Biochemist: The site on this HPt domain-containing protein from Pelagibacterium is a mostly helical surface where greasy side chains lie among acids and amides. How does an antibody cover the hydrophobic parts without leaving polar groups short of partners?

The target sequence is: MHFMVEPAAWQGLDSPRIDRTNRPIDLVHLARQTLGDRGLECEVLRMFETQVIAYFERIKASRDPYEITLGLHTLKGASRGIGAVTLAALAEAAEAEFGTNGALEDETLDDLAMAVHEVCAYISTLVAD

The starting antibody Fv is: VH: QVQLQESGPGLVKPSETLSLTCTVSGFSIRRSLWHWVRQAPGKGLEWLGVILLAEIKFYNTPFTSRLTISVDTSKNQFSLKLSSVTAADTAVYYCARRRSGAFDHWGQGTLVTVSS VL: EIVLTQSPDFQSVTPKEKVTITCRASQSVGKSLHWYQQKPDQSPKLLIKHASELASGIPSRFSGSGSGTDFTLTINSLEAEDAATYYCQQSRNGVWTFGQGTKLEIK

The predicted pose of the binder on its target:
Amino acid sequence: MHFMVEPAAWQGLDSPRIDRTNRPIDLVHLARQTLGDRGLECEVLRMFETQVIAYFERIKASRDPYEITLGLHTLKGASRGIGAVTLAALAEAAEAEFGTNGALEDETLDDLAMAVHEVCAYISTLVAD
Amino acid sequence: QVQLQESGPGLVKPSETLSLTCTVSGFSIRRSLWHWVRQAPGKGLEWLGVILLAEIKFYNTPFTSRLTISVDTSKNQFSLKLSSVTAADTAVYYCARRRSGAFDHWGQGTLVTVSS
Amino acid sequence: EIVLTQSPDFQSVTPKEKVTITCRASQSVGKSLHWYQQKPDQSPKLLIKHASELASGIPSRFSGSGSGTDFTLTINSLEAEDAATYYCQQSRNGVWTFGQGTKLEIK
Repeated sequence: MHFMVEPAAWQGLDSPRIDRTNRPIDLVHLARQTLGDRGLECEVLRMFETQVIAYFERIKASRDPYEITLGLHTLKGASRGIGAVTLAALAEAAEAEFGTNGALEDETLDDLAMAVHEVCAYISTLVAD
Repeated sequence: QVQLQESGPGLVKPSETLSLTCTVSGFSIRRSLWHWVRQAPGKGLEWLGVILLAEIKFYNTPFTSRLTISVDTSKNQFSLKLSSVTAADTAVYYCARRRSGAFDHWGQGTLVTVSS
Repeated sequence: EIVLTQSPDFQSVTPKEKVTITCRASQSVGKSLHWYQQKPDQSPKLLIKHASELASGIPSRFSGSGSGTDFTLTINSLEAEDAATYYCQQSRNGVWTFGQGTKLEIK
């Protein structure tokens, strides 16, 4: 299938007009956690951005199963805490995959990398210096 | 006036767990980012980890397997546990508040010696 | 890891002189560099945030400058109470690190 012509009545998949529900961070959740304090929200978001990159790079580079498991567990918990639901779900799936197989597939790492990048790009739009 | 005060045992035996508590007054622990930093004798400052929103925790890479930071919001306190300590963990331990990337409030510090 | 290297490690200074301490980062930290003063047996005290912003209650004889990889802390007219160890600290992505410190003593 080299082309896809999207019918006007079919707009659920890959439609440029359809806003995805796949937001990187649930800002309602974050506002609830910070009790609406915008300054605190920005501090939390900047902290998460700096740490999530470091944790992901360590997961990628590590050969120690304990380090990988702990990193994925931390990434999952922190992502849930700020409302990064998609990243949290991917970290949970990666944790389960690693526990079952002793390794992470390249696709799993790529999905995590994309989710980390999307969360960090979104944070940049929220906490412009 | 925000004030932070470390408390806990000053002497810990090798292989045991170092345990410290930071008591915060004048500010809600739920309203900021709270850090542990240490300083070995004659050495510089070393960041250990952070807790934010009483829930989200990050640890400096060398400590990820040994360090636990916890919070008791009812006492406005956060705590540090560092397991399997050695003489290299002898240091003054500080709790600190972070605002805008900088540590703007520090506790007095407490010396913990790891010795047989 | 971002390594911060301070210069000099130690300096013996005379009151009223201008003192300059440098901090070099192993990679760019933008303006996310902060300075602390630590006197013997005391906790660190924030002096400068974001390379050049004076912290609350800090005397105007202290100033900071720089961005990217090269940063400077300046004490324009040194006072005896400024004898202390000074640390730079970065808060860019990844693990936060401190410089090794610069000790100032009064002659």

Structural biologist: Every structure and outcome here is computed, with no measurement behind it. HC and LC mark the antibody's heavy and light chains, each numbered sequentially. At the start, HC Leu33, Val50, Phe58 and Arg98 join LC Trp96 around target Met47, while HC Leu52 and Leu53 rest against target Val44.

Biochemist: In the first round, does HC Phe58Leu + Arg99Gln + Ser100Lys + Gly101Ala help or hurt?

Structural biologist: It hurts, by prediction. The HC Phe58 ring spans target Met47, Phe48, Gln51, Tyr55 and Ala78, whereas leucine reaches only Met47 and Gln51. The backbone hydrogen bond from HC Ser100 to target Glu43 also disappears. Either loss could matter, and the starting design stays.

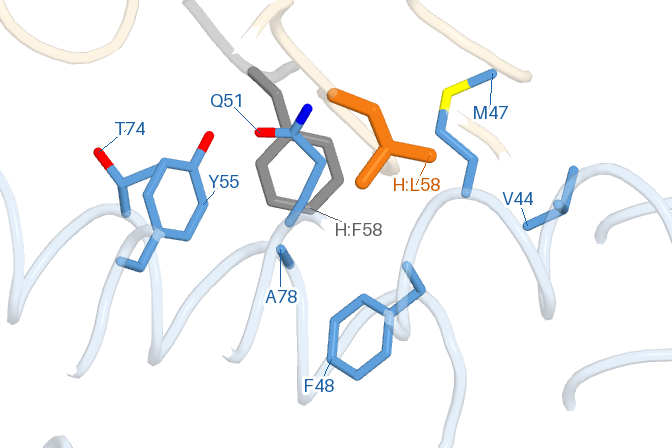
HC Phe58Leu, with the old side chain gray, the new one orange and target residues including Met47, Phe48 and Tyr55 blue. Here and below, any dashes link polar atoms that lie close in one sampled model; the description keeps to bonds found in a majority of the models.

Biochemist: Assuming HC Tyr59Glu + Arg99Asn were built, would it beat the starting design?

Structural biologist: Probably not; they are predicted to be about even. HC residue 59 bonds to target Tyr55 through its backbone, which glutamate preserves. An added side-chain hydrogen bond to Tyr55 brings no evident benefit, and neither replacement is kept.

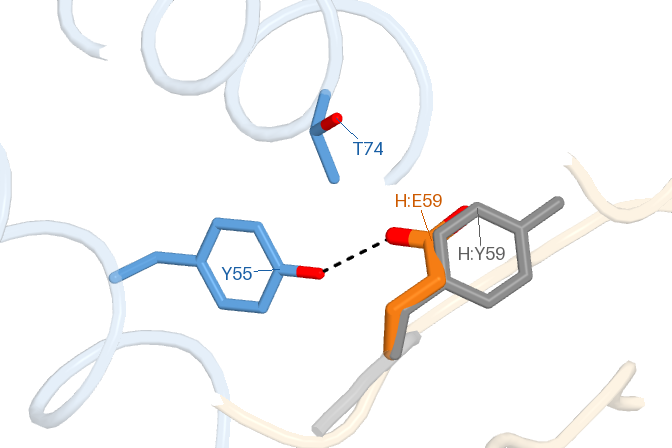
HC Tyr59Glu beside target Tyr55 and Thr74.

Biochemist: How does HC Arg99Ser alone affect affinity?

Structural biologist: No discernible effect is predicted. Arginine and serine both merely graze target Glu43, so the positive charge at this CDR-H3 position seems to contribute little. The starting design remains.

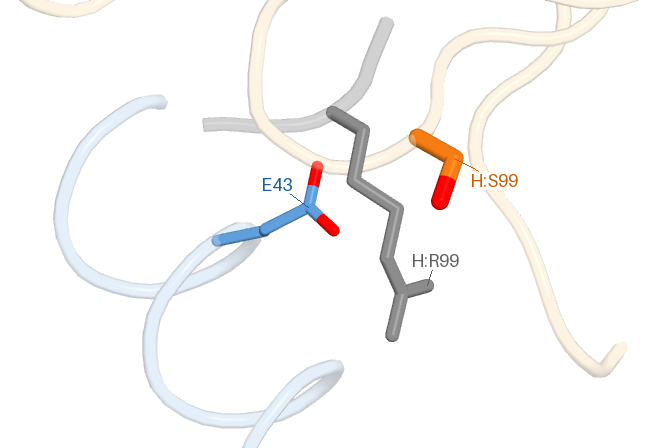
HC Arg99Ser beside target Glu43.

Biochemist: Is binding better after HC Arg31Leu + Leu33Val + Leu52Ile + Ile56Thr, or not?

Structural biologist: No, it is modelled as worse, and the set is dropped. The shorter HC Val33 scarcely reaches target Met47, and HC Thr56 keeps target Ala78 but loses Gly81. HC Ile52 does gain Met47, but trimming the other hydrophobic side chains may cost more than that returns.

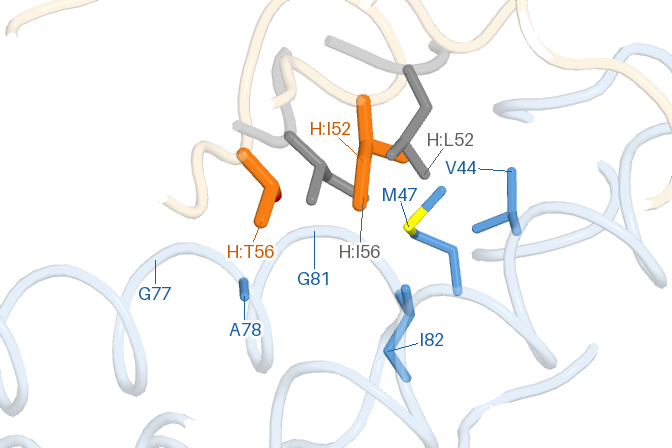
HC Ile56Thr and Leu52Ile with target Val44, Met47, Ala78 and Gly81.

Biochemist: Does LC Val95Pro help or hurt?

Structural biologist: It is predicted to help, giving a new best design so far. Valine has no steady contact, proline only brushes target Gln51, and LC Gly94 loses its backbone hydrogen bond to that residue. The contacts don't explain the gain, though proline may restrain CDR-L3 in a useful shape.

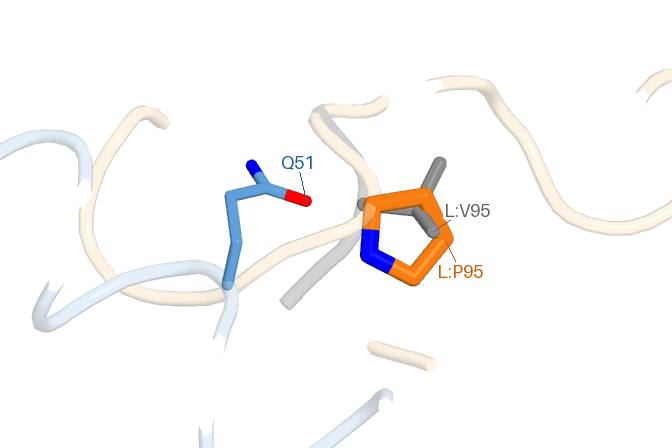
LC Val95Pro beside target Gln51.

Biochemist: If HC Arg98Asn + Arg99Lys with LC Lys31Thr + Asn93Tyr were built, would it beat that design?

Structural biologist: Probably not; the computed result is about level, so nothing is kept. HC Arg98 by now forms a salt bridge with target Glu43, which asparagine gives up. Either the bridge is dispensable, or new contacts, such as HC Trp47 against target Gln51, offset its loss.

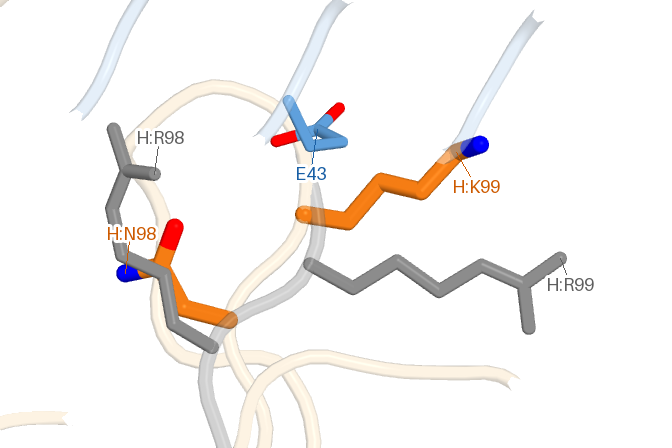
HC Arg98Asn and Arg99Lys near target Glu43.

Biochemist: What does HC Val50Ile + Arg98Pro do to affinity?

Structural biologist: Predicted affinity decreases, and the pair is set aside. HC Ile50 meets target Met47 as valine does, while HC Pro98 loses the bridge to target Glu43. Since the previous round tolerates that loss, I suspect backbone strain from proline or crowding from isoleucine.

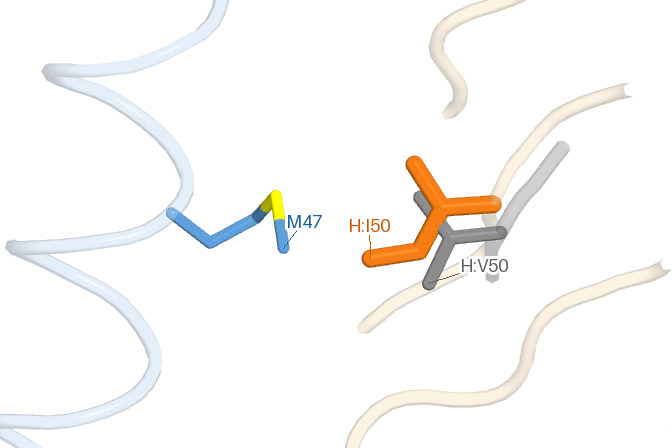
HC Val50Ile beside target Met47.

Biochemist: Is binding better after HC Glu55Leu?

Structural biologist: No, it is predicted to be far worse, so glutamate stays. Both side chains only skim target Gln33 and Gly81, leaving the drop unexplained by contacts. Perhaps this part of CDR-H2 favors a charged, well-solvated group over a greasy one with little to bury against.

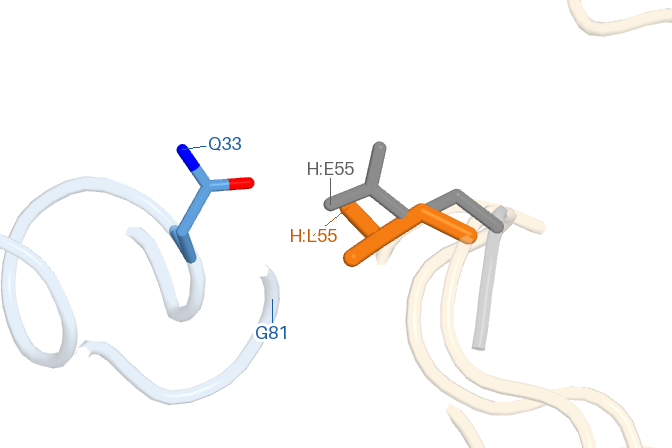
HC Glu55Leu near target Gln33 and Gly81.

Biochemist: Does HC Arg30Ile + Leu33Asn + Ile56His with LC Gly94Gln help or hurt?

Structural biologist: It hurts badly in the prediction and is discarded. The variant has no reliable placement, so its contacts are unknown. Beforehand, HC Leu33 lies against target Glu43 and Met47, HC Ile56 covers target Ala78 and Gly81, and LC Gly94 shares a backbone hydrogen bond with target Thr50. Polar or bulkier replacements might disturb any of these close fits.

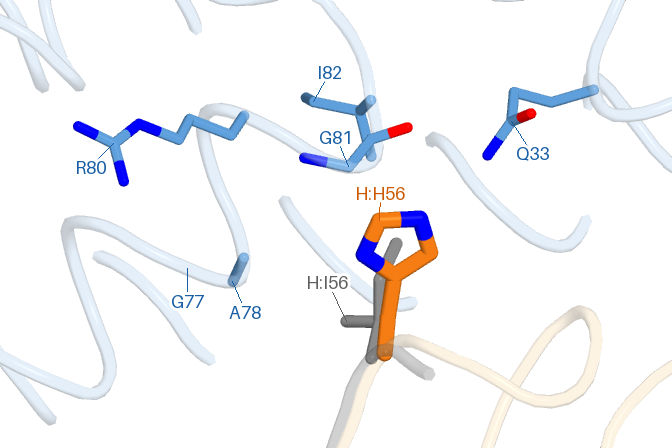
HC Ile56His, laid onto the earlier design's pose, near target Ala78, Gly81 and Ile82.

Biochemist: Assuming HC Leu53Thr + Arg98Leu with LC Ser91Leu + Asn93Thr were built, would it beat the best design so far?

Structural biologist: Most likely, yes, according to the prediction, and all four carry forward. HC Leu98 trades the salt bridge for contact with target Met47, which LC Leu91 also reaches. Leucines suit that flexible, nonpolar thioether. HC Thr53 exchanges packing against target Gln33 and Val44 for a hydrogen bond to Gln33. The chemistry looks better matched in both places, but no single replacement can take the credit.

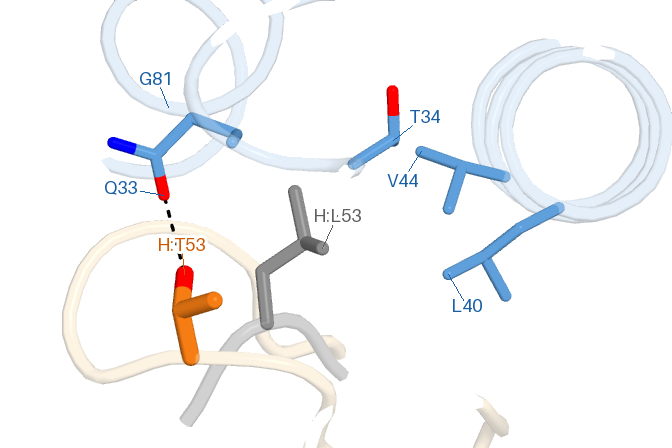
HC Leu53Thr with target Gln33, Thr34 and Val44.

Biochemist: What is the effect on affinity of HC Arg30Gln + Leu33Ile with LC Arg92Ile + Gly94Tyr?

Structural biologist: Computed affinity falls, so they are dropped. HC Ile33 and LC Tyr94 actually touch more of the target. However, HC Gln30 loses arginine's hydrogen bond to the target Gln33 backbone and its packing against Leu35, and HC Leu52 shifts away from target Thr34 and Leu40. The added contact apparently fails to repay what is displaced.

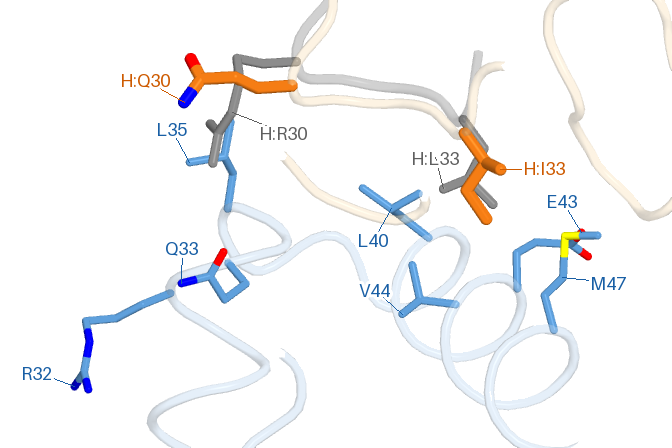
HC Leu33Ile and Arg30Gln with target Gln33, Leu35, Leu40 and Met47.

Biochemist: Is binding better after HC Arg31Glu + Leu33Arg + Phe58Val with LC Trp96Met, or not?

Structural biologist: It is expected to be far worse, with no trustworthy bound arrangement, and nothing is kept. HC Leu33, HC Phe58 and LC Trp96 all border target Met47 beforehand. Removing two aromatic side chains and introducing a charge there plausibly dismantles the hydrophobic center, while HC Glu31 might repel target Asp37.

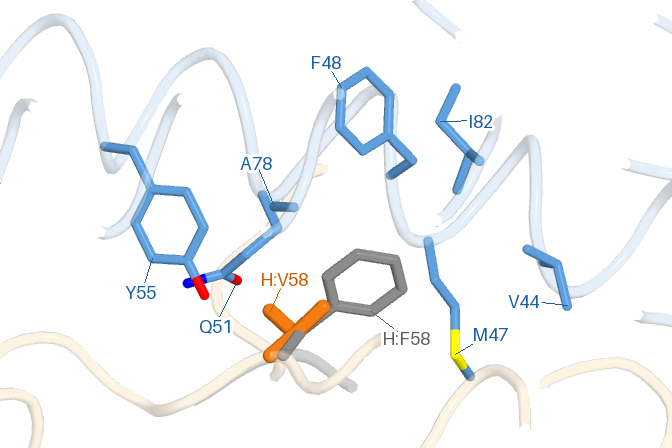
HC Phe58Val, laid onto the earlier design's pose, near target Met47, Phe48 and Gln51.

Biochemist: Does HC Phe103Leu + LC Thr93Tyr help or hurt?

Structural biologist: Neither, in the model, so both are left behind. HC residue 103 makes no steady target contact, and LC residue 93 only grazes target Thr50 either way. Elsewhere, hydrogen bonds appear to target Gln33 and Glu43 while one to Arg58 goes.

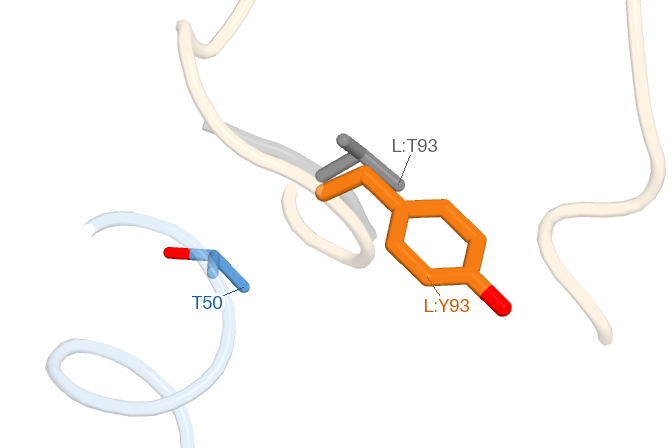
LC Thr93Tyr beside target Thr50.

Biochemist: Would HC Leu33Glu + LC Pro95Leu, if built, beat the best design so far?

Structural biologist: Probably not; it is predicted to fall far short and is rejected. HC Glu33 still reaches target Met47 but puts a carboxylate close to target Glu43, where repulsion is likely. The favorable LC proline goes too, so the blame may be shared.

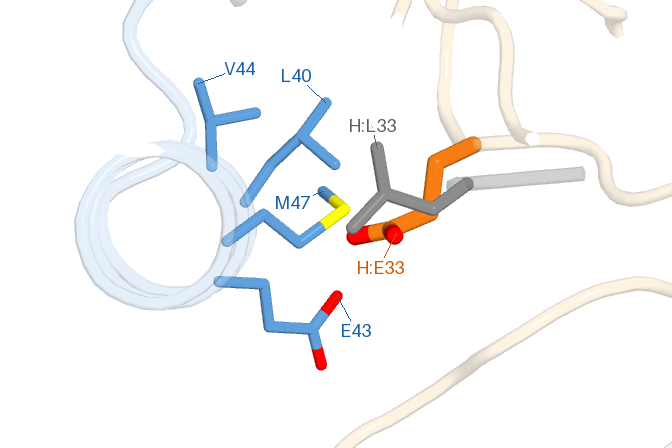
HC Leu33Glu with target Leu40, Glu43, Val44 and Met47.

Biochemist: How does HC Leu52Phe + LC Ser32Tyr affect affinity?

Structural biologist: Predicted affinity increases, and both are kept. HC Phe52 retains leucine's contacts with target Thr34 and Leu40 and extends to Gln33 and Val44, suggesting that the broader ring fills this patch better. LC Tyr32 hydrogen-bonds to target Asp129, where serine has no steady partner.

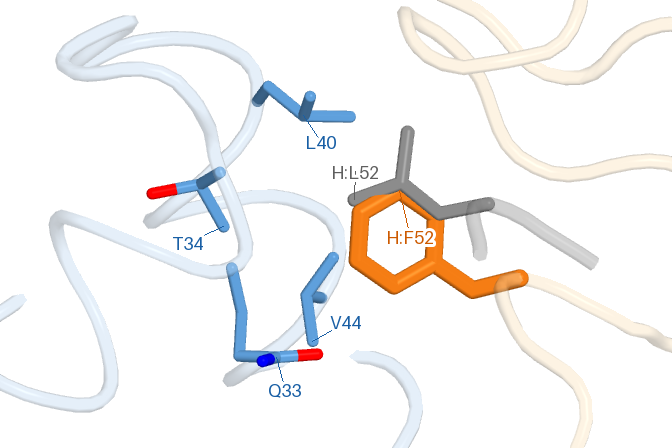
HC Leu52Phe with target Gln33, Thr34, Leu40 and Val44.

Biochemist: Is binding better after LC Tyr32Ser + Thr93Tyr, or not?

Structural biologist: Not better; modelled binding is about unchanged, and the pair is not adopted. The bond to target Asp129 vanishes, while LC residue 93 still only brushes target Thr50. That points to HC Phe52 as the main source of the previous gain, unless LC Tyr93 masks a loss.

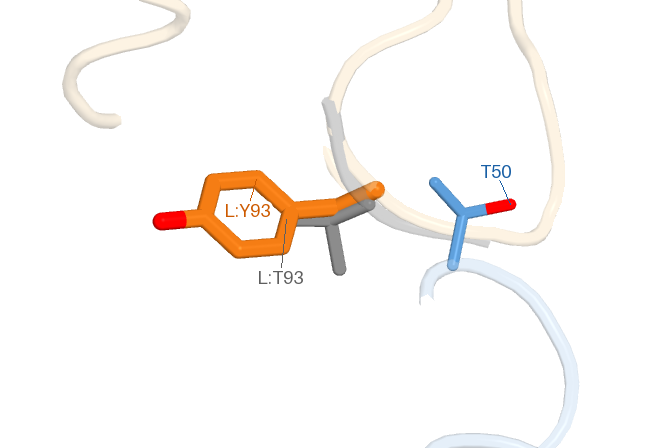
LC Thr93Tyr near target Thr50.

Biochemist: Which design comes out best overall?

Structural biologist: The one carrying HC Leu52Phe + Leu53Thr + Arg98Leu and LC Ser32Tyr + Ser91Leu + Asn93Thr + Val95Pro. It is predicted to bind far better than the start, with a confidently modelled interface.

Its sequence is: VH: QVQLQESGPGLVKPSETLSLTCTVSGFSIRRSLWHWVRQAPGKGLEWLGVIFTAEIKFYNTPFTSRLTISVDTSKNQFSLKLSSVTAADTAVYYCARLRSGAFDHWGQGTLVTVSS VL: EIVLTQSPDFQSVTPKEKVTITCRASQSVGKYLHWYQQKPDQSPKLLIKHASELASGIPSRFSGSGSGTDFTLTINSLEAEDAATYYCQQLRTGPWTFGQGTKLEIK

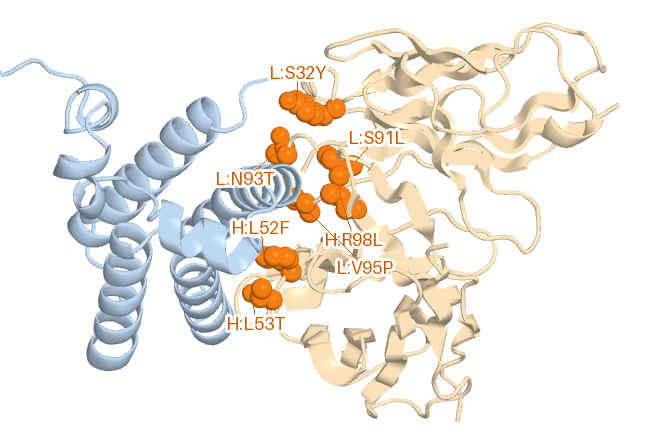
The whole final complex, with the target pale blue, the binder pale orange and side chains that differ from the start as orange spheres.

Biochemist: So what does this target want from a binder?

Structural biologist: The predictions favor a hydrophobic collar around target Met47, with aliphatic HC Leu33 and Val50 and aromatic HC Phe58 and LC Trp96, plus a ring at HC 52 over target Leu40 and Val44. Leucines at HC 98 and LC 91 arrive in a favorable set, though neither remains a main contact in the final model.

Around that center, they favor polar partners: HC Arg30 for the target Gln33 backbone, HC Arg31 for target Asp37, and backbone hydrogen bonds to target Glu43, Thr50, Tyr55 and Ala78. Single replacements support glutamate over leucine at HC 55 and proline over valine at LC 95, despite sparse contacts in those rounds, while HC 99 and LC 93 appear tolerant.

They disfavor polar or charged residues at HC 33, smaller side chains at HC 58 and bulk at LC 94, although each of those warnings rests on replacements made in combination.